Student: The target is a carrier domain-containing protein from Vibrio, possibly just one domain of it.

Target sequence: MDEEKYFGVVQEVIRELVTTLTDTDEIKLEQPLYELGVDSLATVNLLVELSLRADVDLEDFVDDMETPKNVADLCAVMAMFEESGVCS

The starting design, a 66-residue minibinder: SPRRDEFEAAFEEFARENSEERVRAFEAMRERVERRLRERNGGGASEEEIVNMLLAMVRLARRFLQ

Folding the sequences together gives this model.
């Protein structure tokens, strides 16, 4: 549910930052980020961009953030960002 | 500024914990992010906004790479 809602924006950001991907490379929700060429620092880079897209302060989430391991995890992070902005 | 000093201290700890290659990769990411923030919304981010992001970045990097 969160996965389908945010997959589009997450995929867009991944393709923007991971320059080794081509237009024909398929990204899947369950795909481990390391298979896309995303190491731990590239994951931080992705989180920065997602926080900017959601217009939230990434610092507010650092204590609760677990390392995303696959694309679905990034979708869940995006859902968390969007829910924090709405609930209050 | 006190916030920038806080970032510099955290970055020094990150640099002690990681290889020179990883530190250079973090610095490249930092430069990209700072540039992104300065161009955002046509007017650019404030110094405080930039430093807050840098703090988040180094804290996450330290946790993800431990």
């Amino acid at each position: 549910m969160d996965e389908e809602k945010y997959f589009g924006v997450v995929q867009e950001v991944i393709r923007e930052l991971v320059t080794t991907l081509t237009d024909t490379d398929e990204i899947k929700l369950e795909q481990p980020l390391y298979e896309l060429g995303v190491d731990s620092l590239a994951t931080v880079n992705l989180l920065v961009e997602l926080s900017l897209r959601a217009d939230v302060d990434l610092e507010d989430f650092v204590d609760d953030m677990e390392t995303p391991k696959n694309v679905a995890d990034l979708c869940a992070v995006m859902a968390m960002f969007e829910e924090s902005g709405v609930c209050s | 500024s006190p916030r920038r000093d806080e970032f510099e201290a955290a970055f020094e700890e990150f640099a002690r914990e990681n290889s020179e290659e990883r530190v250079r990769a973090f610095e490249a990411m930092r430069e990209r992010v700072e540039r992104r923030l300065r161009e955002r919304n046509g007017g650019g981010a404030s110094e405080e906004e930039i430093v807050n992001m840098l703090l988040a970045m180094v804290r996450l990097a330290r946790r993800f790479l431990q």

Where does it sit?

Tutor: Its second and third helices cover a nonpolar patch that includes target Leu41, Val44, Val48, Leu52, Leu58 and Val62, bordered by mostly acidic and polar residues. All structures and binding effects here are computational predictions, not experimental measurements.

Student: Take the binder mutations R3D+E47D+M53L. Arg3 in helix 1 forms a salt bridge with target Glu59. In helix 3, Glu47 has no stable contact, and Met53 touches target Val48, Leu52 and Leu58. What happens?

Tutor: The mutant ranks about the same, so the starting design remains the current lead. Asp3 loses the bridge and Leu53 loses target Leu52. New contacts elsewhere, including a hydrogen bond to target Asp57, may compensate.

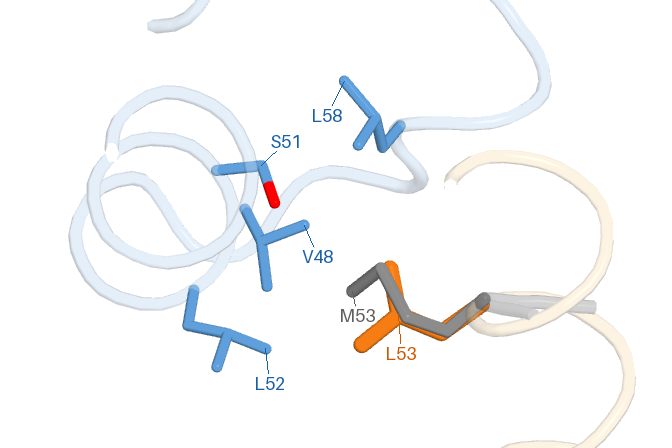
M53L, with the old side chain gray, the new one orange, and target Val48, Ser51, Leu52 and Leu58 blue. The close-ups each come from a single predicted structure, whose polar contacts are dashed; a bond that most other predictions lack is treated as absent in the text.

Student: What about F26L+M29L+M53L? The additional positions are in helix 2, where Phe26 grazes target Leu41 and Met29 rests on target Val44 and Asn45.

Tutor: Predicted binding hardly changes, and the mutations are not kept. Each leucine retains its predecessor's partners, which suggests these nonpolar replacements are tolerated together.

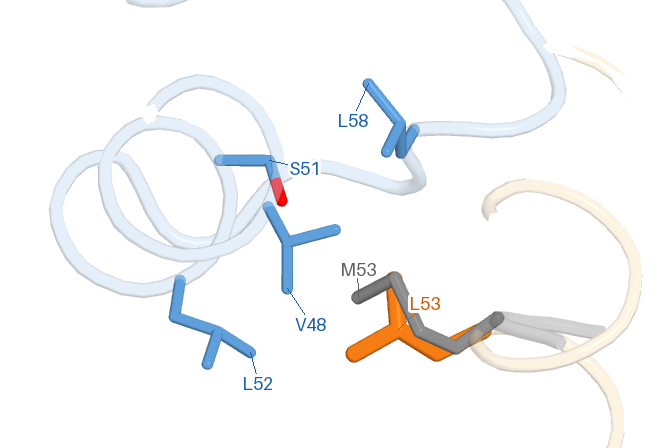
M53L beside target Val48, Ser51, Leu52 and Leu58.

Student: And A56Y+M57V+R63S, in helix 3? Ala56 meets target Leu58 and Glu59, Met57 covers target Val44 and Val48, and Arg63 hydrogen-bonds to the backbone of target Val62 and Met65.

Tutor: That ranks worse. Tyr56 trades target Leu58 for Val62, Val57 no longer reaches target Val44, and Ser63 loses both backbone bonds. The shorter side chains may lack the necessary reach, though no single mutation can be blamed.

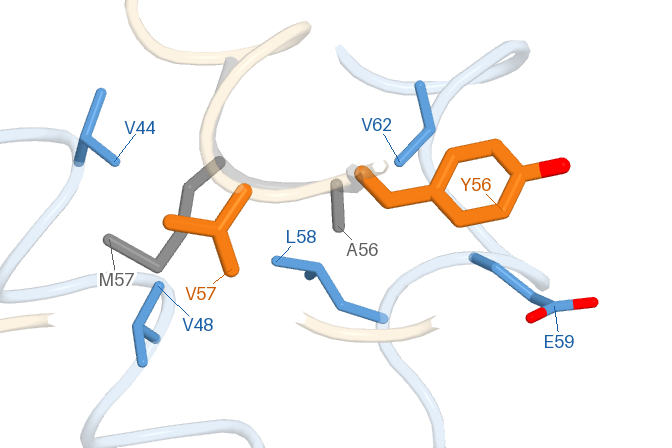
A56Y and M57V with target Val44, Val48, Leu58, Glu59 and Val62.

Student: How does R36Y+L55M+A56L fare? Arg36 in helix 2 pairs with target Glu49 and touches target Leu52, while Leu55, next to Ala56, brushes target Glu59.

Tutor: It is predicted to impair binding. Tyr36 keeps target Leu52 but loses the salt bridge, Met55 has no lasting contact, and Leu56 gains no partners. Binder Arg3 also loses its bridge, so weaker charge pairing may contribute.

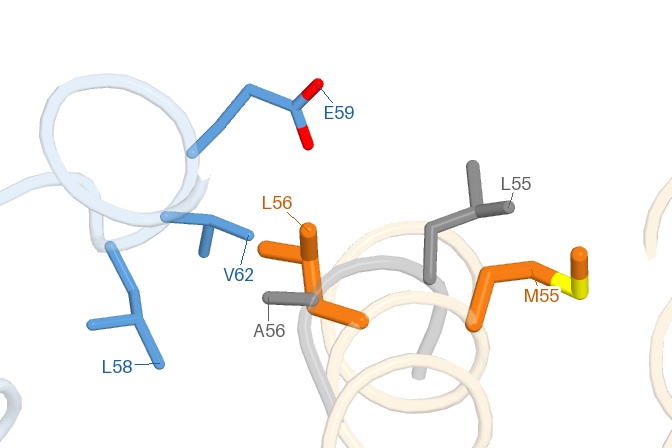
A56L and L55M near target Leu58, Glu59 and Val62.

Student: Val33 in helix 2 lies against target Val48. What does V33N do?

Tutor: It is predicted to improve binding, and this mutant becomes the current lead. Asn33 still touches target Val48 and adds a hydrogen bond to target Asn45. A small amide probably suits this boundary between nonpolar and polar surface. Binder Asn52 also gains a hydrogen bond to target Asp57.

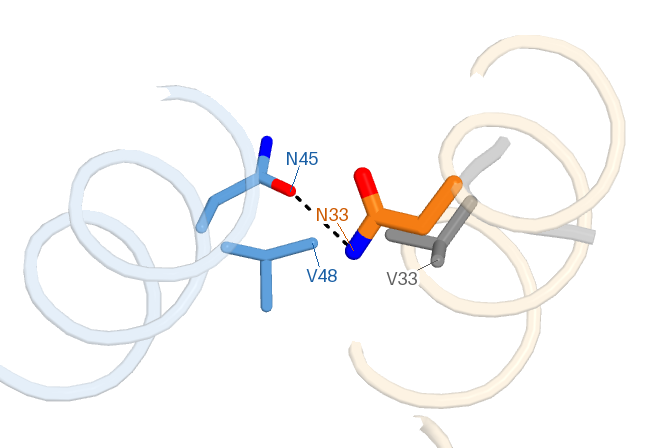
V33N beside target Asn45 and Val48.

Student: Ala25, in the same helix, only just reaches target Leu41. What about A25E?

Tutor: It ranks level with the current lead and is not adopted. Glu25 settles against target Leu41, and binder Arg22 gains a salt bridge to target Asp39. However, Glu25 also puts a negative charge near that aspartate, perhaps cancelling the gains.

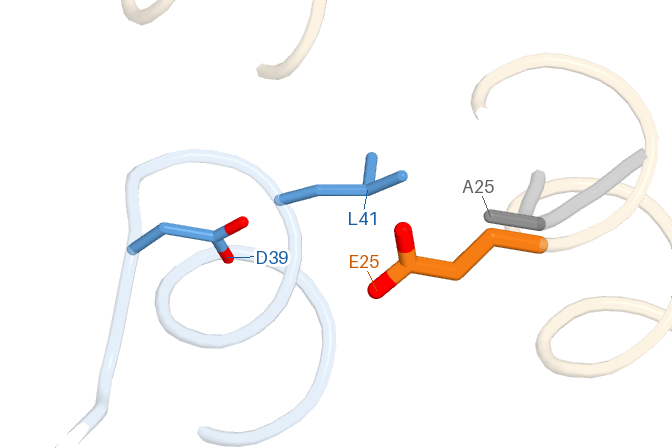
A25E near target Asp39 and Leu41.

Student: In the current lead, Arg59 of helix 3 pairs with target Glu59 and leans on target Val62. Does R59K matter?

Tutor: The ranking is essentially unchanged, so arginine stays. Lysine makes both contacts, suggesting that either long, positive side chain can serve.

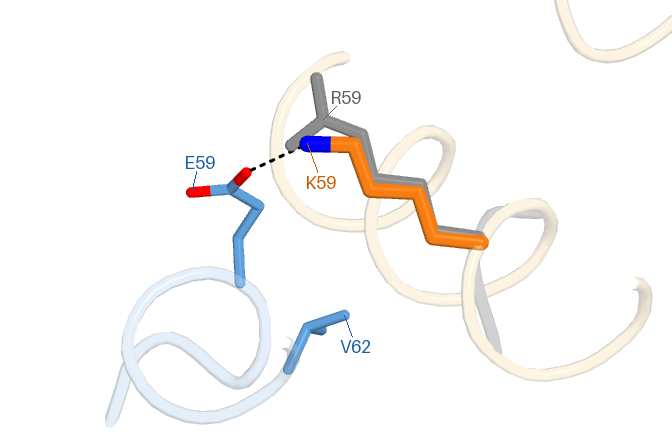
R59K with target Glu59 and Val62.

Student: Consider M53V+L55H+A61L, all in helix 3. Met53 now touches target Val48, Leu55 rests on target Glu59, and Ala61 skims target Leu41 and Val44.

Tutor: This mutant ranks far lower. Val53 keeps its partner, His55 adds a hydrogen bond to target Glu59, and Leu61 presses on target Ser40, Leu41 and Val44. Those contacts don't explain the drop. Crowding where the small alanine sat is one possibility.

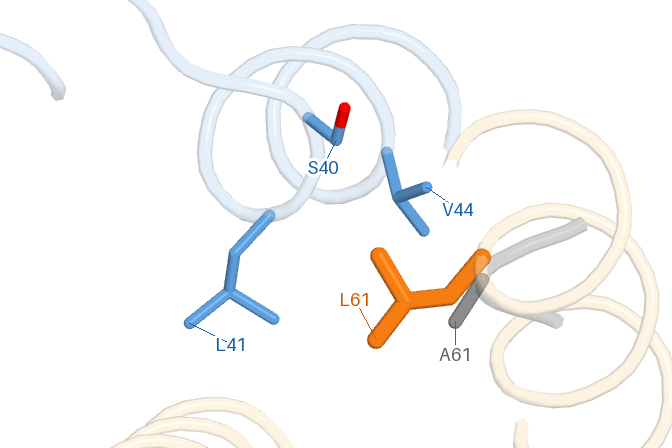
A61L against target Ser40, Leu41 and Val44.

Student: What about M57L alone, where methionine covers target Val44 and Val48?

Tutor: It ranks worse. Leu57 only grazes the two valines. Although similar in size, branched leucine probably cannot extend to them as flexible methionine does, which also fits the contact lost earlier with Val57.

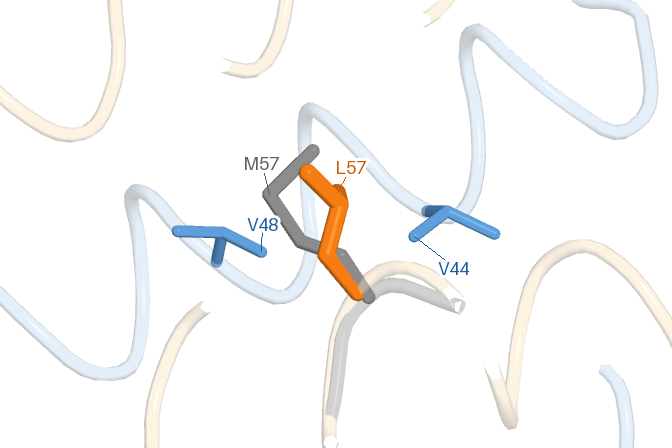
M57L beside target Val44 and Val48.

Student: Next is L60N+A61S+F64R. On either side of Ala61, Leu60 contacts target Val44, Leu58, Val62 and Met65, and Phe64 sits among target Thr43, Val44, Leu47, Glu66, Thr67 and Pro68.

Tutor: The combination is predicted to impair binding severely, and the binder sits differently. Asn60 hydrogen-bonds to the backbone of target Val62, and Ser61 to target Thr67, while Arg64 finds no stable partner. The polar bonds apparently cannot replace so much nonpolar packing.

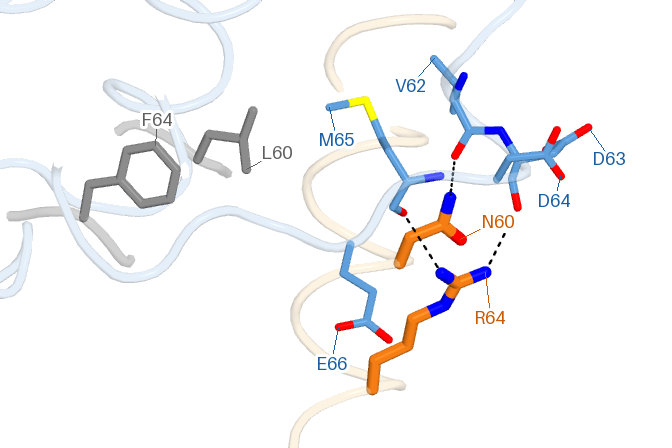
F64R and L60N, with the old binder laid onto the new pose, near target Val62, Asp63, Asp64, Met65 and Glu66.

Student: And A25E+N52S+L65T? Ala25 grazes target Leu41, Asn52 in helix 3 hydrogen-bonds to target Asp57, and Leu65, at that helix's end, touches target Ser40 and Leu41.

Tutor: This ranks higher, and all three mutations enter the current lead. Ser52 hydrogen-bonds to both target Asp57 and Glu59, Glu25 again lies on target Leu41 near Asp39, and Thr65 just brushes target Ser40. Since A25E alone was neutral, serine's extra bond is a plausible cause, but its effect isn't isolated.

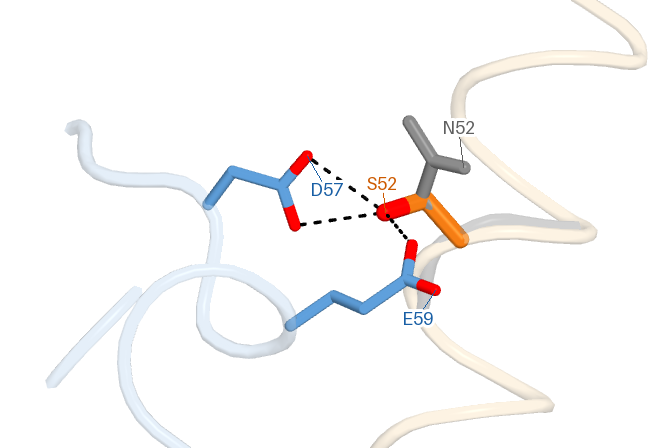
N52S with target Asp57 and Glu59.

Student: What follows from E25D+N33D+L60F? Glu25 touches target Leu41, Asn33 bonds to target Asn45, and Leu60 contacts target Val44, Leu58, Val62 and Met65.

Tutor: The mutant ranks lower. Phe60 adds target Leu47, but Asp25 scarcely reaches target Leu41 and Asp33 loses the hydrogen bond. Unlike asparagine, a charged aspartate side chain cannot donate one, which may be part of the cost.

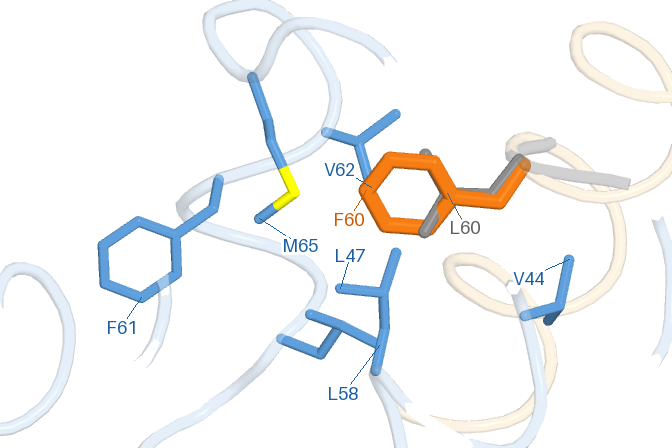
L60F among target Val44, Leu47, Leu58, Phe61, Val62 and Met65.

Student: Met29 now spans target Leu41, Val44 and Asn45. How does M29L do by itself?

Tutor: It is predicted to impair binding. Leu29 loses target Val44, probably through shorter reach. In the earlier, neutral combination, Leu29 kept that contact, so the cost seems to depend on its surroundings.

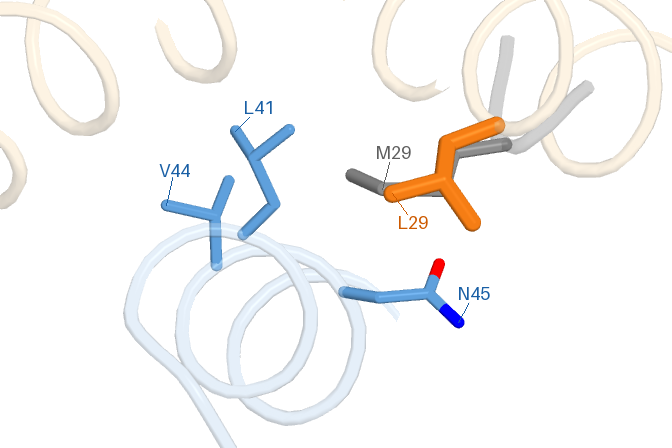
M29L beside target Leu41, Val44 and Asn45.

Student: Arg40 in helix 2 lies on target Leu52 and forms a salt bridge with target Asp55. What about R40L?

Tutor: It ranks about the same, and the current lead stands. Leu40 keeps target Leu52 but gives up the bridge. That charge pair may be worth little, as is common where water competes at an interface's edge.

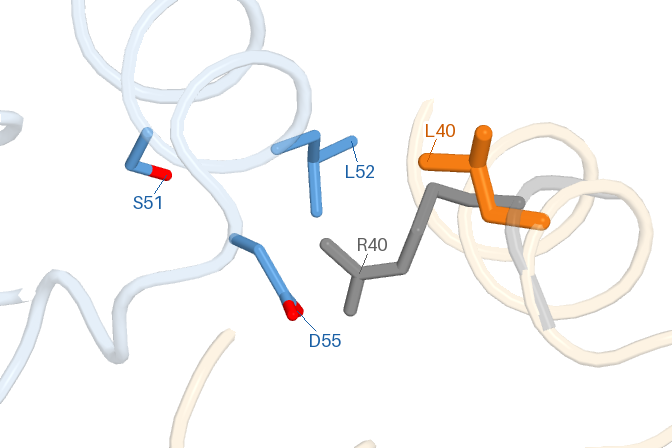
R40L near target Ser51, Leu52 and Asp55.

Student: And F64L? Phe64 fills its pocket between target Thr43 and Pro68, and its backbone hydrogen-bonds to target Ser40.

Tutor: Predicted binding is about level, so phenylalanine stays. Leu64 keeps the backbone bond and touches target Ser40, Thr43 and Thr67, losing the rest of the pocket. A smaller nonpolar group can apparently suffice.

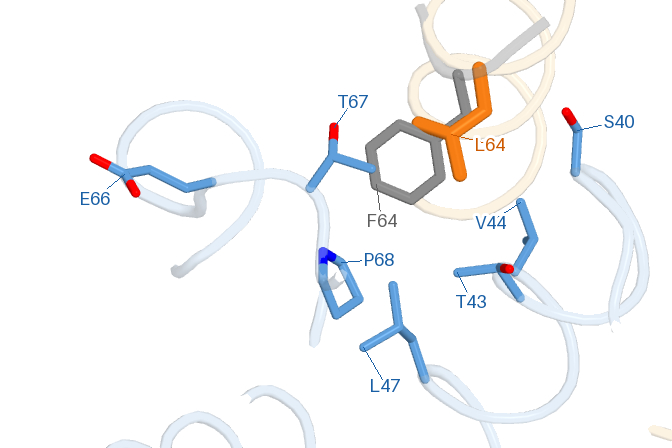
F64L among target Ser40, Thr43, Val44, Leu47, Thr67 and Pro68.

Student: Arg36 pairs with target Glu49 but also sits near the positive target Arg53. What does R36H do?

Tutor: It ranks worse. His36 makes a hydrogen bond to target Glu49 in place of the salt bridge, and binder Arg59 loses its bridge to target Asp63. Histidine is shorter and mostly uncharged, so arginine's attraction to the glutamate probably outweighs the nearby repulsion.

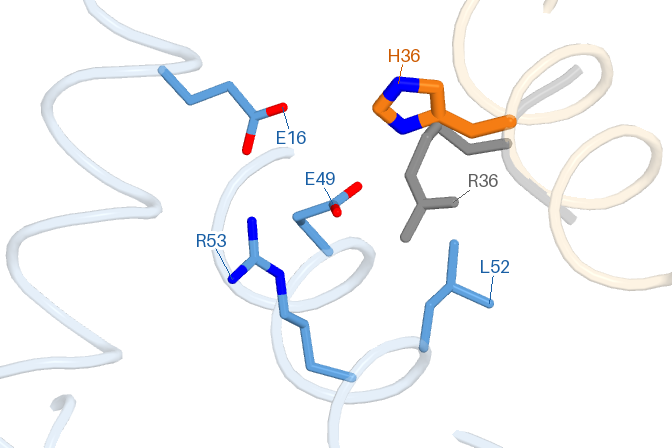
R36H with target Glu16, Glu49, Leu52 and Arg53.

Student: How about R32K+R40Y+L60Y? Arg32 in helix 2 bridges target Glu16 and Glu49 and touches target Leu17. Arg40 meets target Leu52 and Asp55, and Leu60 occupies the nonpolar patch.

Tutor: That mutant ranks far worse. Neither Lys32 nor Tyr40 holds a contact, although Tyr60 adds target Leu47 and hydrogen-bonds to the backbone of target Phe61 and Val62. As Arg40 was replaceable earlier, the loss of Arg32's bridges or the bulk of Tyr60 is a likelier cause.

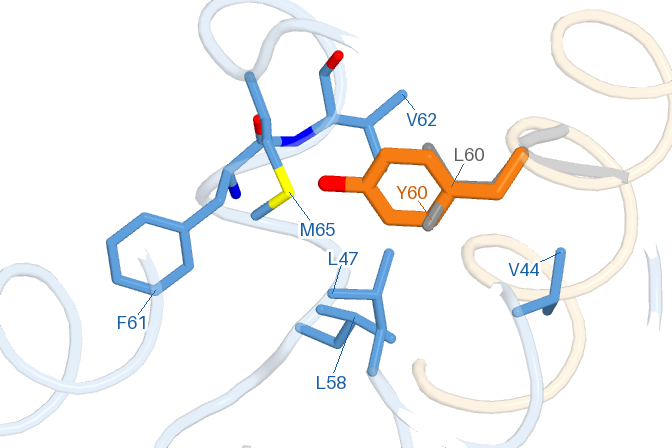
L60Y among target Val44, Leu47, Leu58, Phe61, Val62 and Met65.

Student: Back in Phe64's pocket, which includes target Val44, Leu47 and Pro68, what does F64H give?

Tutor: It ranks lower. His64 touches target Ser40 and Thr67 and hydrogen-bonds to the latter, but loses the other pocket contacts and the backbone bond. Since leucine was tolerated, nonpolar character seems to matter more than a ring.

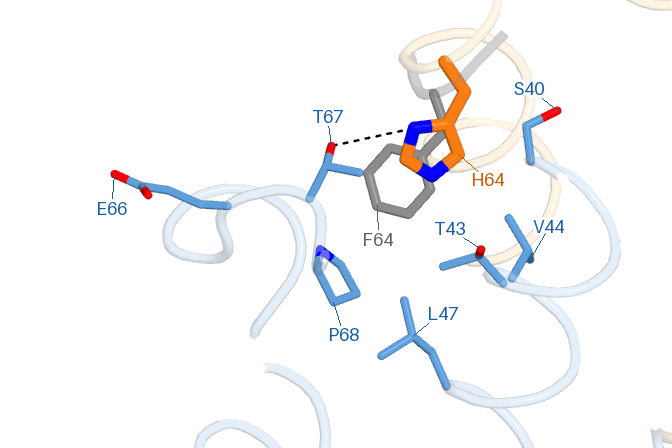
F64H among target Ser40, Thr43, Val44, Leu47, Thr67 and Pro68.

Student: And R22F+A56I+F64L? Arg22 in helix 2 touches target Leu41, Ala56 meets target Leu58 and Glu59, and Phe64 is in the same pocket.

Tutor: Together they are predicted to impair binding greatly. Phe22 and Ile56 keep the old partners, Leu64 touches only target Thr43 and Thr67, and binder Ser52 loses both hydrogen bonds. F64L alone was neutral, which points to the other mutations or their combination. Bulkier Ile56 may push nearby Ser52 off the target.

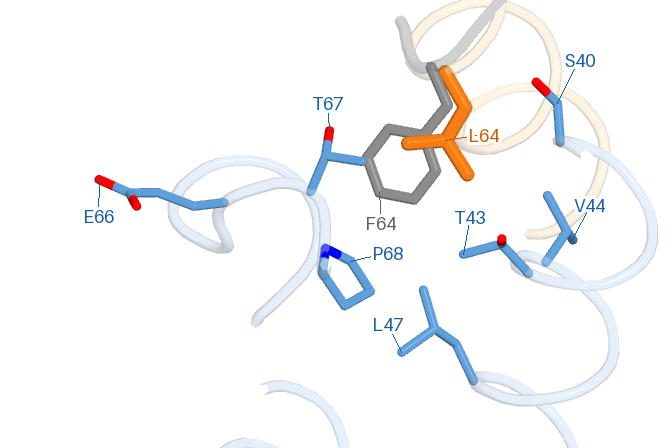
F64L with target Ser40, Thr43, Val44, Leu47, Thr67 and Pro68.

Student: Which design comes out best overall?

Tutor: The one carrying A25E+V33N+N52S+L65T, which ranks far higher than the start and has a confidently predicted interface.

Its sequence: SPRRDEFEAAFEEFARENSEERVREFEAMRERNERRLRERNGGGASEEEIVSMLLAMVRLARRFTQ

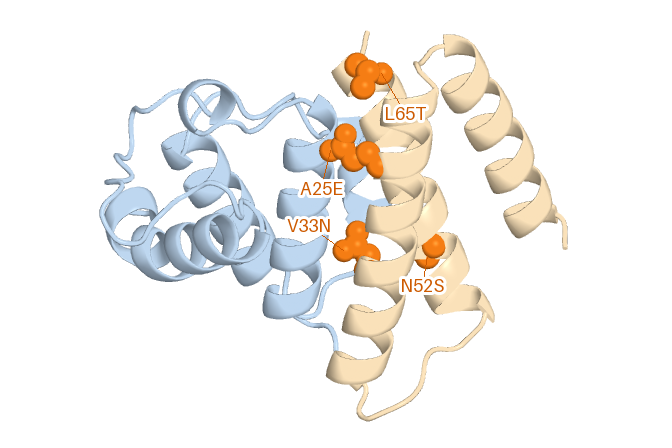
The whole final complex, with the target pale blue, the binder pale orange, and side chains that differ from the start as orange spheres.

Student: So what does this target want from a binder?

Tutor: The predictions favor a closely fitted nonpolar center. Flexible Met29 and Met57 reach target Val44, Leu60 covers the patch around target Leu58 and Val62, and position 64 takes phenylalanine or, as a lone change, leucine.

Around that center, they favor small hydrogen-bonding side chains: Asn33 for target Asn45 and, less certainly, Ser52 for target Asp57 and Glu59. Arginines complement the acidic border. The clearest case is Arg36 with target Glu49, while support for Arg32's salt bridges and Arg63's backbone bonds comes only from combined mutations. Binder position 40 tolerates leucine, and position 59 lysine.

The predictions argue against polar residues at binder position 64, lone leucine replacements of Met29 or Met57, and removing the positive charge at 36. Mutants with larger side chains at binder positions 56, 60 or 61 also rank lower, though always with other mutations present. Several of them gain contacts, so added contacts alone are a poor guide to predicted binding.